Interviewer: This site presents strand edges with backbone groups to satisfy, and greasy side chains mixed in with polar and charged ones. How does a small protein fit all that? The target is the anaphase-promoting complex subunit 4 WD40 domain-containing protein from Endozoicomonas sp. 8E, possibly just one domain of it.

The target sequence is: MVRKNTIHENNVASAALSAEACHLLTGSRDNTAKIYRHMADGSWETITTIPHESWVNATVFSLDGEHALTASRDGTAKIYSLGCDGSWSEKACLSHDGWVQSASFSDDGSYVVTAGGHMVKITELKRSDLLPASPLFQRICTIL

Our 63-residue minibinder starts as: MKKKSSNKFNVKFETDSGNEIIVPIRIEDGKIYVKVIMISKDGEYEKSFEMDASKLYEFEVIQ

Modelled complex:
């Protein structure tokens, strides 16, 4: 159950709960994703709004609950990380040449894969050069 | 089973022509092992490669 200040305009396209339901992440056709904290009274409080320029169609938490990932039709995927003060901040913005259709964390949460347009990106979260988008080793993969 | 940091993940997406692309990925011992699978009406195609996990990677799926 989400409090009224957490409601997207009736266009929620995706949602994810973190481990032990500490946080909720929603993605919406209102061009935002939102991260909510589970409060002691059982309610959810919006603590972060993640802006995009189009629909947010995929949302995922890492298994440890310390990273959040959004995928949008604006051609970007965004990674947010939980700080020691309980706040969430943007760690990366990954650009694709079309809608980001799919995004996933590795099992231990140290890597992210995103797919959109004609590109697949594999990103290691602990790299200090993720913002702005880093120079990438480019490989052309021909599917026969 | 000691692989608590064996990093398996995948993505799926669909091309404009309706082909399904699946990209299973495994990261182990400083290497990234990638398989790109395309499922089309004409059959299943795949290509595999490996690369050094110390770098960021981007690759293009060409139809």
């Amino acid at each position: 159950m989400v409090r009224k200040n957490t409601i997207h305009e009736n266009n929620v396209a995706s949602a994810a709960l973190s481990a032990e339901a500490c946080h909720l992440l929603t993605g919406s056709r209102d061009n935002t994703a939102k991260i909510y904290r589970h409060m002691a009274d059982g309610s959810w409080e919006t603590i972060t709004t993640i802006p995009h320029e189009s629909w947010v169609n995929a949302t995922v938490f890492s298994l440890d609950g310390e990273h959040a990932l959004t995928a949008s039709r604006d051609g970007t995927a965004k990674i947010y990380s939980l700080g020691c003060d309980g706040s969430w901040s943007e760690k990366a913005c990954l650009s694709h040449d079309g809608w980001v259709q799919s995004a996933s964390f590795s099992d231990d949460g140290s890597y992210v894969v995103t797919a959109g347009g004609h590109m697949v990106k594999i990103t290691e979260l602990k790299r200090s050069d993720l913002l702005p988008a880093s120079p990438l080793f480019q490989r052309i993969c021909t599917i026969l | 089973m000691k692989k608590k940091s064996s990093n398996k993940f995948n993505v799926k997406f669909e091309t404009d022509s309706g082909n399904e692309i699946i990209v299973p990925i495994r990261i182990e011992d400083g290497k990234i092992y990638v398989k790109v699978i395309m499922i089309s009406k004409d059959g299943e195609y795949e290509k595999s490669f490996e690369m050094d996990a110390s770098k960021l990677y981007e690759f293009e799926v060409i139809q």

Designer: Every structure and binding outcome here comes from computation, not measurement. Each candidate is compared with the parent, the best design so far. Residues we discuss numbered above 100 are the target's; the rest are the binder's.

Interviewer: Start with S17D. Loop residue S17 has no steady target contact. Would you keep the variant or drop it?

Designer: Drop it; predicted binding suffers. The candidate has no reliable pose, and the contacts don't explain the loss.

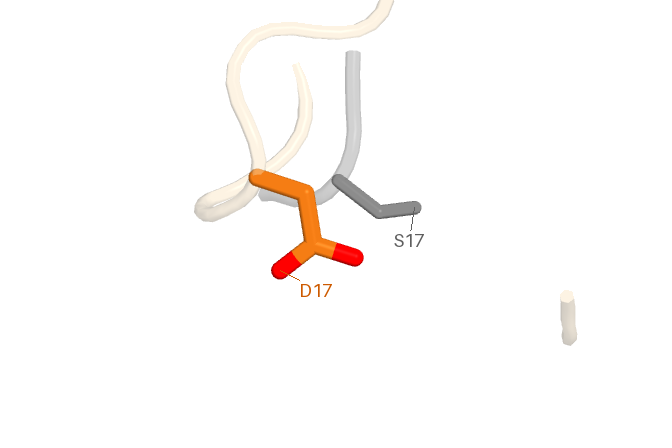
S17D, with no target residue near enough to draw; close-ups show the old side chain gray, the new one orange and target residues blue. Throughout, dashed lines are the polar contacts of just the one model drawn; some don't hold up in repeat predictions, and the text doesn't count them.

Interviewer: F49, in the fourth strand, also lacks a steady contact. Is F49N something I'd regret ordering?

Designer: Probably; predicted binding gets worse. The placement is uncertain, but a small amide may leave the binder's own fold short of hydrophobic support.

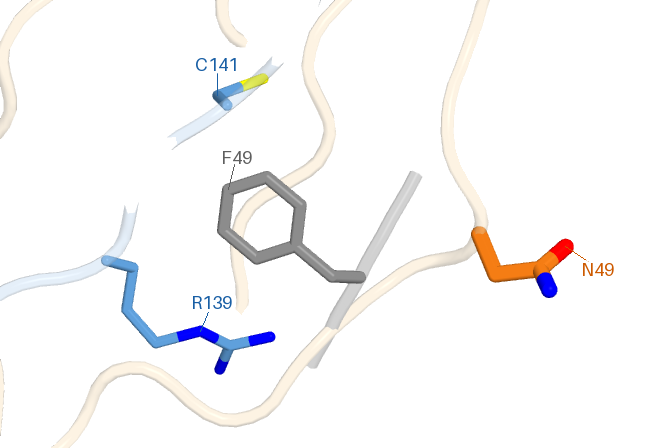
F49N overlaid on the parent's pose, with target R139 and C141.

Interviewer: F59, in the fifth strand, pairs its backbone with target V120 and rests against V120 and I122. What's the outcome of F59Q?

Designer: A reduction in predicted binding. No trustworthy pose emerges, though polar glutamine is presumably a poor partner for those greasy side chains.

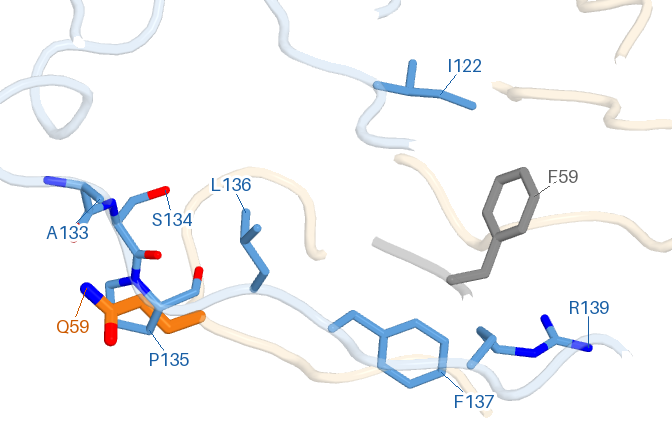
F59Q overlaid on the parent's pose, with target residues including I122, F137 and R139.

Interviewer: K8, in the first strand, only grazes target S106 and D107. Is binding preserved, improved or reduced following K8Y?

Designer: Preserved, in the prediction, so the parent stays. The pose is unresolved, but the lysine side chain seems to contribute little.

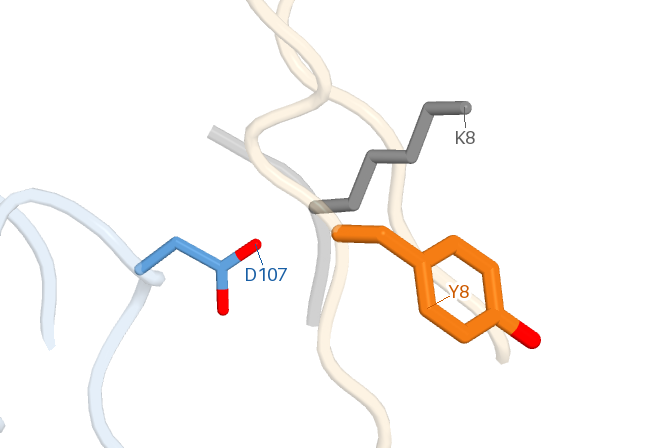
K8Y beside target D107.

Interviewer: I25, in the second strand, sits against target V113 and I122. Keep or drop I25A?

Designer: Drop it; modelled binding suffers. I have no dependable pose, but alanine's lone methyl probably can't fill the space between those hydrophobic residues.

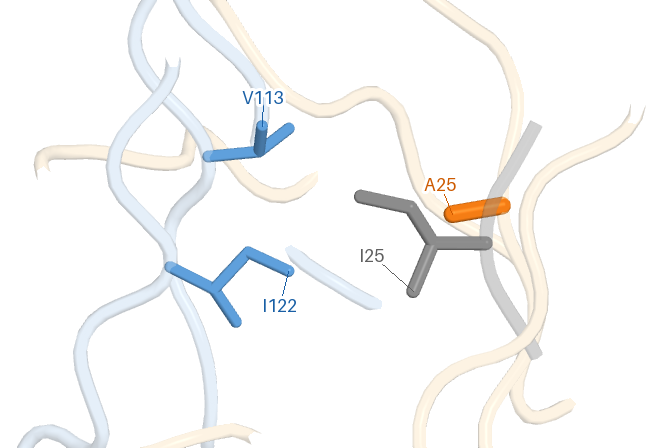
I25A overlaid on the parent's pose, with target V113 and I122.

Interviewer: E60, in the fifth strand, lies against target H118. Would I regret ordering E60F?

Designer: Probably; computed binding gets worse. Glutamate may suit the polar histidine better than a bulky ring does, though without a clear pose that's a guess.

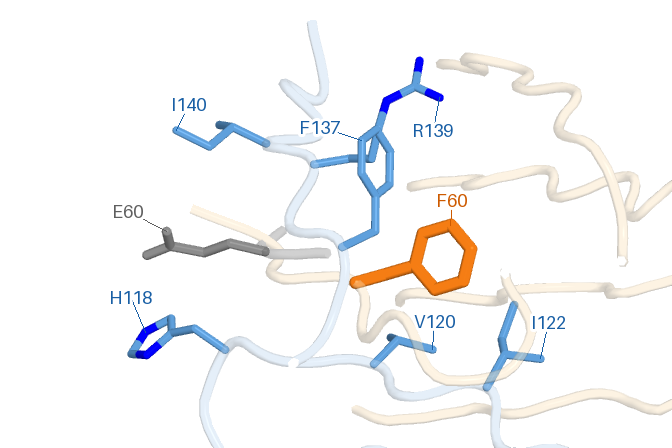
E60F overlaid on the parent's pose, with target residues including H118, R139 and I140.

Interviewer: I62, near the binder's end, brushes target C141, T142 and I143. What comes of I62F?

Designer: No meaningful shift in predicted binding, and no settled pose. Extra hydrophobic bulk apparently buys nothing here.

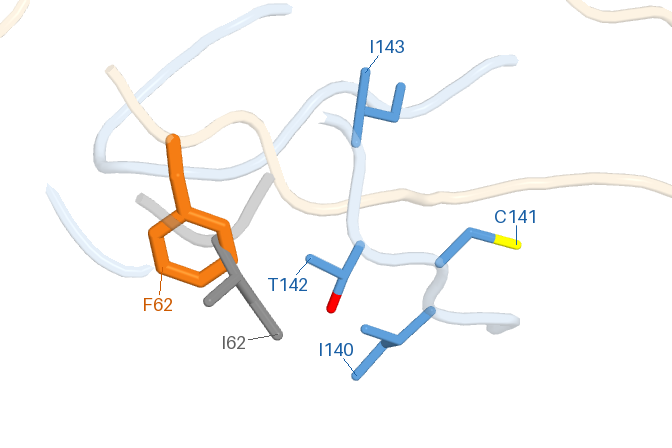
I62F with target I140 through I143.

Interviewer: E58, in the fifth strand, touches target M119 and forms a salt bridge with K121. Does E58I preserve, improve or reduce binding?

Designer: It's predicted to preserve it, and the parent stands. The pose is doubtful, but isoleucine can't make a salt bridge, so that charge pair may be dispensable here.

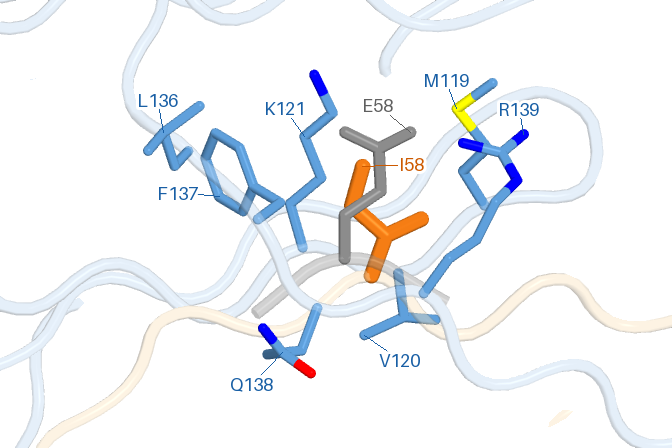
E58I with target residues including M119, K121 and R139.

Interviewer: Back to F59, on target V120 and I122. Would you keep F59D?

Designer: No; predicted binding suffers, with no convincing pose. Both polar replacements lose, which suggests this spot needs a nonpolar side chain.

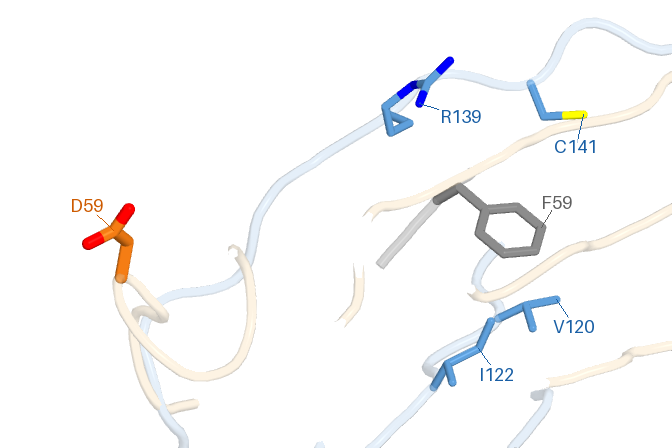
F59D overlaid on the parent's pose, with target V120, I122, R139 and C141.

Interviewer: Now I62K, replacing the isoleucine that skims target C141 through I143. Would I regret that order?

Designer: No, it improves predicted binding and becomes the parent. K62 makes backbone hydrogen bonds with target T142 and L144 and leans on I143. Elsewhere, L56 gains target P135 while F9 loses V112. Flexible, water-loving lysine may let the backbone pair with the target's tail more readily than isoleucine or phenylalanine does. No salt bridge appears for it.

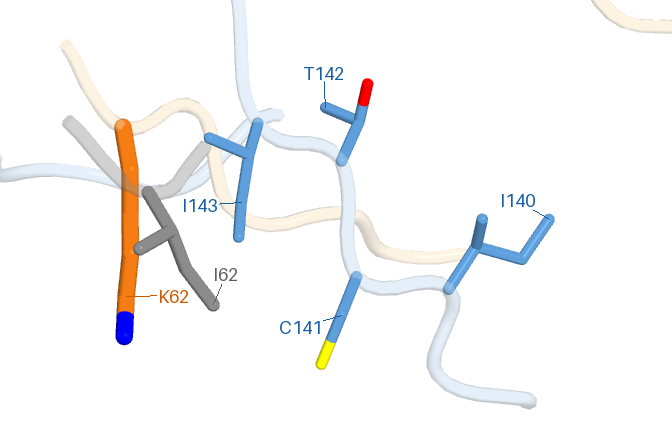
I62K with target I140 through I143.

Interviewer: On that parent, I25 still meets target V113 and I122. What's the outcome of I25V?

Designer: A large reduction in predicted binding. The model can't place this candidate reliably. Valine is just one carbon smaller, so together with alanine it suggests that reach matters here.

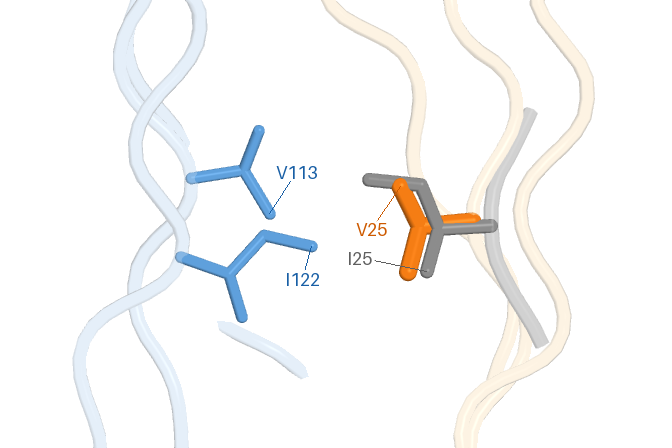
I25V with target V113 and I122.

Interviewer: F9, in the first strand, nestles among target F105, S106, Y111 and V113. Is binding preserved, improved or reduced with F9Y?

Designer: Sharply reduced, in the prediction. There's no secure pose to inspect, but the added hydroxyl may crowd a snug pocket or be buried without a partner.

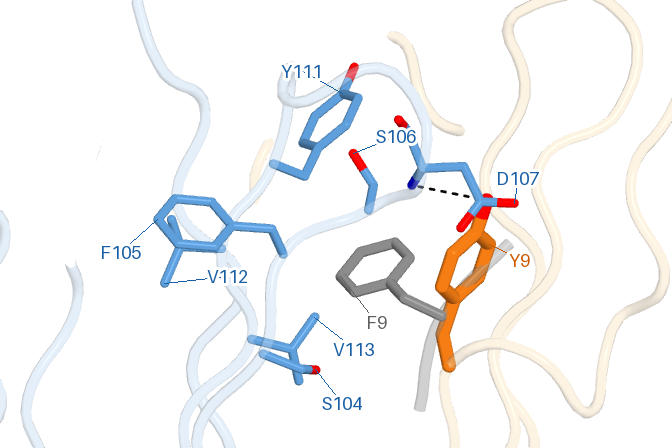
F9Y with target residues including F105, S106, Y111 and V113.

Interviewer: Further along that strand, F13 contacts target Q101, A115 and V120. Keep or drop F13W?

Designer: Keep it; predicted binding improves greatly, making this the parent. W13 touches the same residues, and its broader ring probably covers them more fully. N7 gains a hydrogen bond to target S110, F9 regains V112 and V11 reaches T114. The gain comes despite losing the E58 salt bridge to target R139 and backbone bonds from E14 to Q101 and E60 to I140.

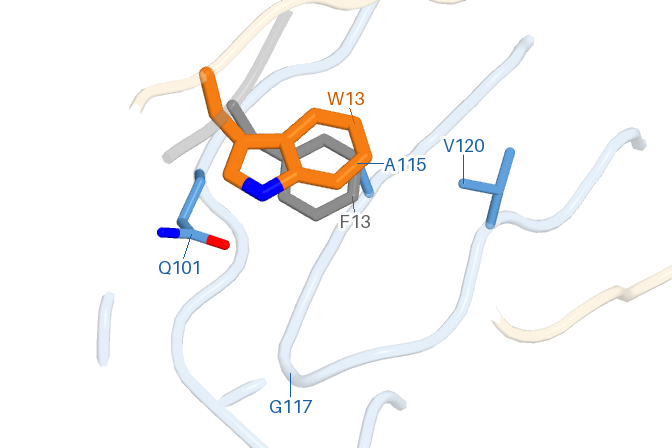
F13W with target Q101, A115, G117 and V120.

Interviewer: And I25L, at the isoleucine against target V113 and I122? Would I regret it?

Designer: Not really; predicted binding is essentially unchanged, so we stay with isoleucine. Leucine keeps both contacts. E14 recovers its bond to target Q101, while N7 loses S110 and S54 loses R127. With both smaller residues faring worse, hydrophobic size seems to count more than branching.

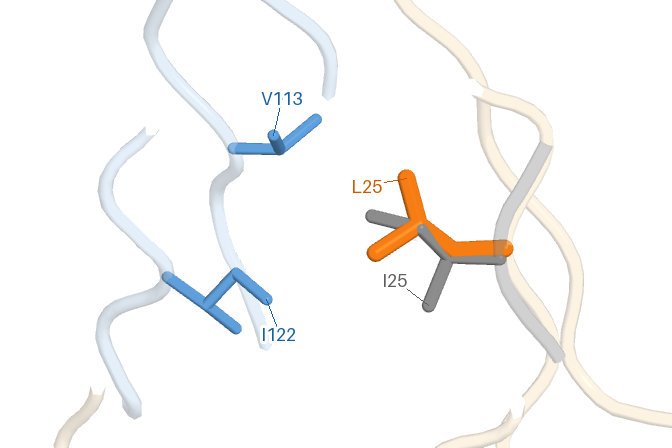
I25L with target V113 and I122.

Interviewer: F9 now touches target F105, S106, Y111, V112 and V113. What does F9P do to binding?

Designer: It brings a large predicted reduction. Proline retains only S106 and V113. K8 loses its backbone pairing with target D107, N7 loses S110 and M38 loses L144. Proline lacks both the aromatic ring and a backbone NH, so it probably underfills the pocket and distorts the strand.

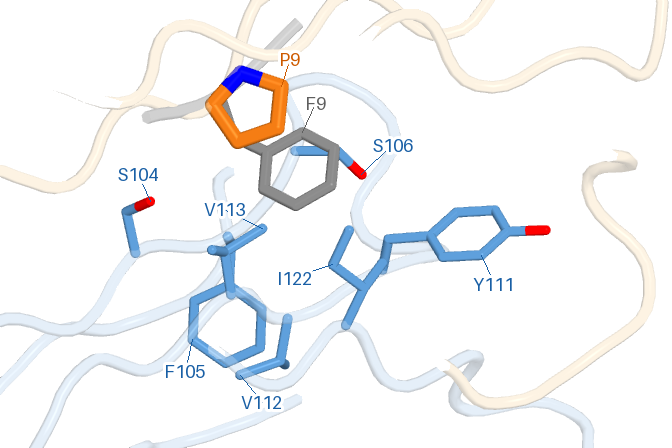
F9P with target residues including F105, S106, Y111 and V113.

Interviewer: N7, in the same strand, hydrogen-bonds to target S106, D108 and S110, and to the backbone of D107 and D108. Is binding preserved, improved or reduced following N7H?

Designer: Heavily reduced, as modelled. Histidine still bonds to D108 and S110 and touches Y111, but the S106 and backbone bonds disappear. Contacts with the target's tail also shuffle, with F49 and M51 losing I140. Asparagine's compact amide likely fits this polar loop in a way the ring can't.

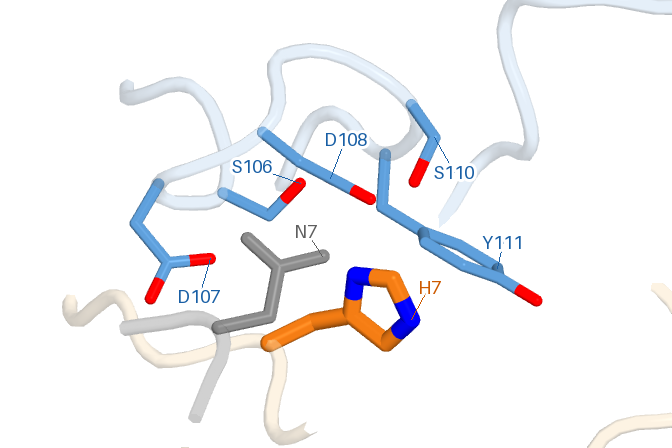
N7H with target S106, D107, D108, S110 and Y111.

Interviewer: Loop residue K55 hydrogen-bonds to target Q138. Would you keep K55H or drop it?

Designer: Drop it; predicted binding suffers. Histidine makes no lasting target contact, F49 loses target I140, and S54 loses its bond to R127. The shorter side chain probably can't reach Q138.

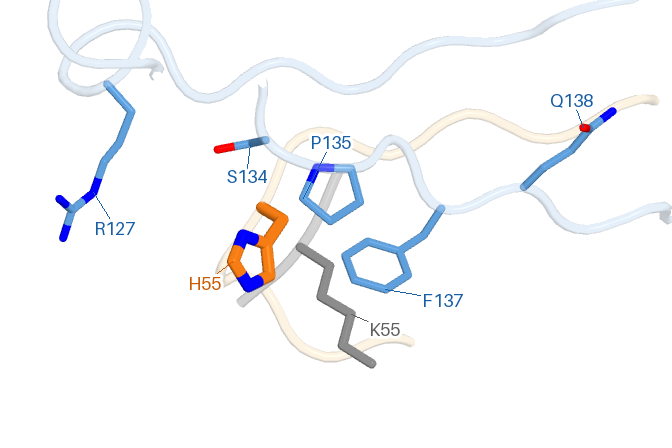
K55H with target residues including R127, F137 and Q138.

Interviewer: Next door, L56 rests on target T123 and F137 and pairs its backbone with Q138. Is L56S an order I'd regret?

Designer: No, it improves predicted binding, and we carry it forward. Serine gives up T123, keeps F137 and Q138, and adds a hydrogen bond to the backbone of target E124. W13 also gains contacts with target G116 and G117, including a bond to the G117 backbone, while N7 loses S110, V11 loses T114 and I32 loses I122. A small hydroxyl that satisfies a backbone group may be worth more here than leucine's bulk.

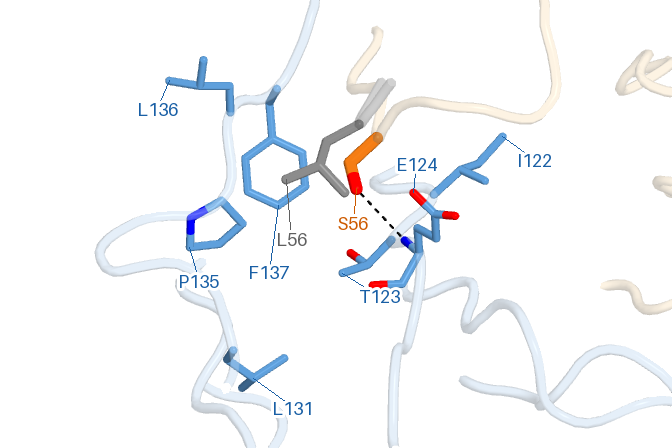
L56S with target residues including T123, E124 and F137.

Interviewer: In that loop, the backbone of S54 hydrogen-bonds to target Y111. What's the outcome of S54G?

Designer: No meaningful shift in predicted binding, so serine stays. Glycine makes the same bond, which presumably needs no side chain.

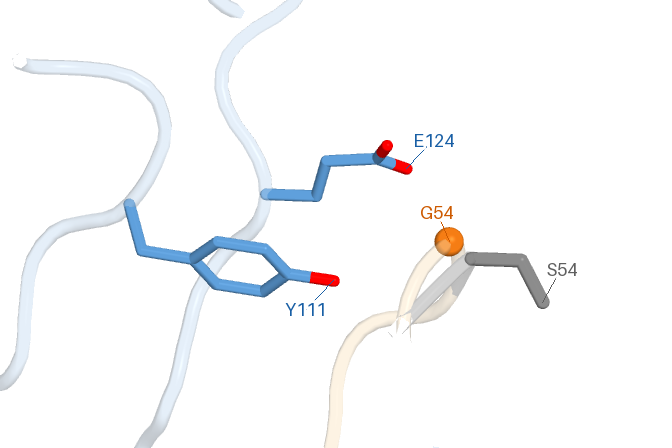
S54G with target Y111 and E124.

Interviewer: Which design comes out best overall?

Designer: F13W/L56S/I62K. Its predicted binding is far better than the starting design's, and its interface is modelled with confidence.

Its sequence is: MKKKSSNKFNVKWETDSGNEIIVPIRIEDGKIYVKVIMISKDGEYEKSFEMDASKSYEFEVKQ

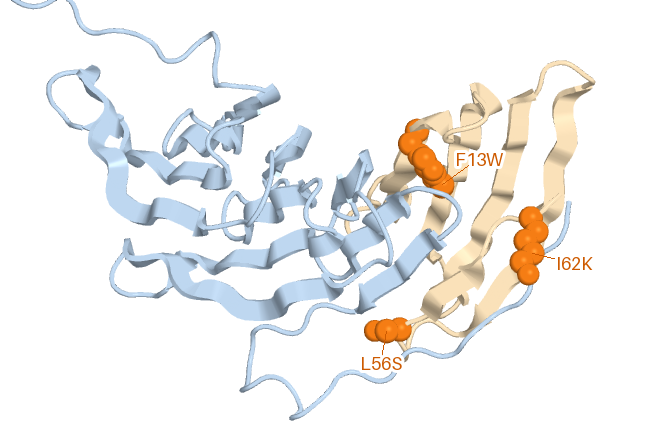
The whole final complex, with the target pale blue, the binder pale orange and the side chains that differ from the start as orange spheres.

Interviewer: So what does this target want from a binder?

Designer: The predictions favor backbone bonding around a closely fitted hydrophobic center. The binder's first strand runs along target Q101 to D107. Its fifth strand and flanking loops pair with H118, V120 and I122, and with the tail at Q138, I140 and L144.

For side chains, they favor phenylalanine at 9 against target F105, Y111 and V113, and tryptophan at 13 over A115 to V120. Position 25 needs isoleucine or leucine against V113 and I122, and 59 does best with its phenylalanine on V120. F49 is worth retaining too, and ends up against target I140.

Around the edges, they favor asparagine at 7 for the target's D108 loop, lysine at 55 near Q138, serine at 56 for the E124 backbone, glutamate at 60 beside H118, and lysine at 62 along the tail. Positions 8, 54 and 58 tolerate the changes tried.

They argue against shrinking 25, putting polar residues at 49 or 59, tyrosine or proline at 9, histidine at 7 or 55, aspartate at 17 and phenylalanine at 60. Above all, the fit at 7, 9 and 25 looks tight enough that even a conservative change can cost a great deal of predicted binding.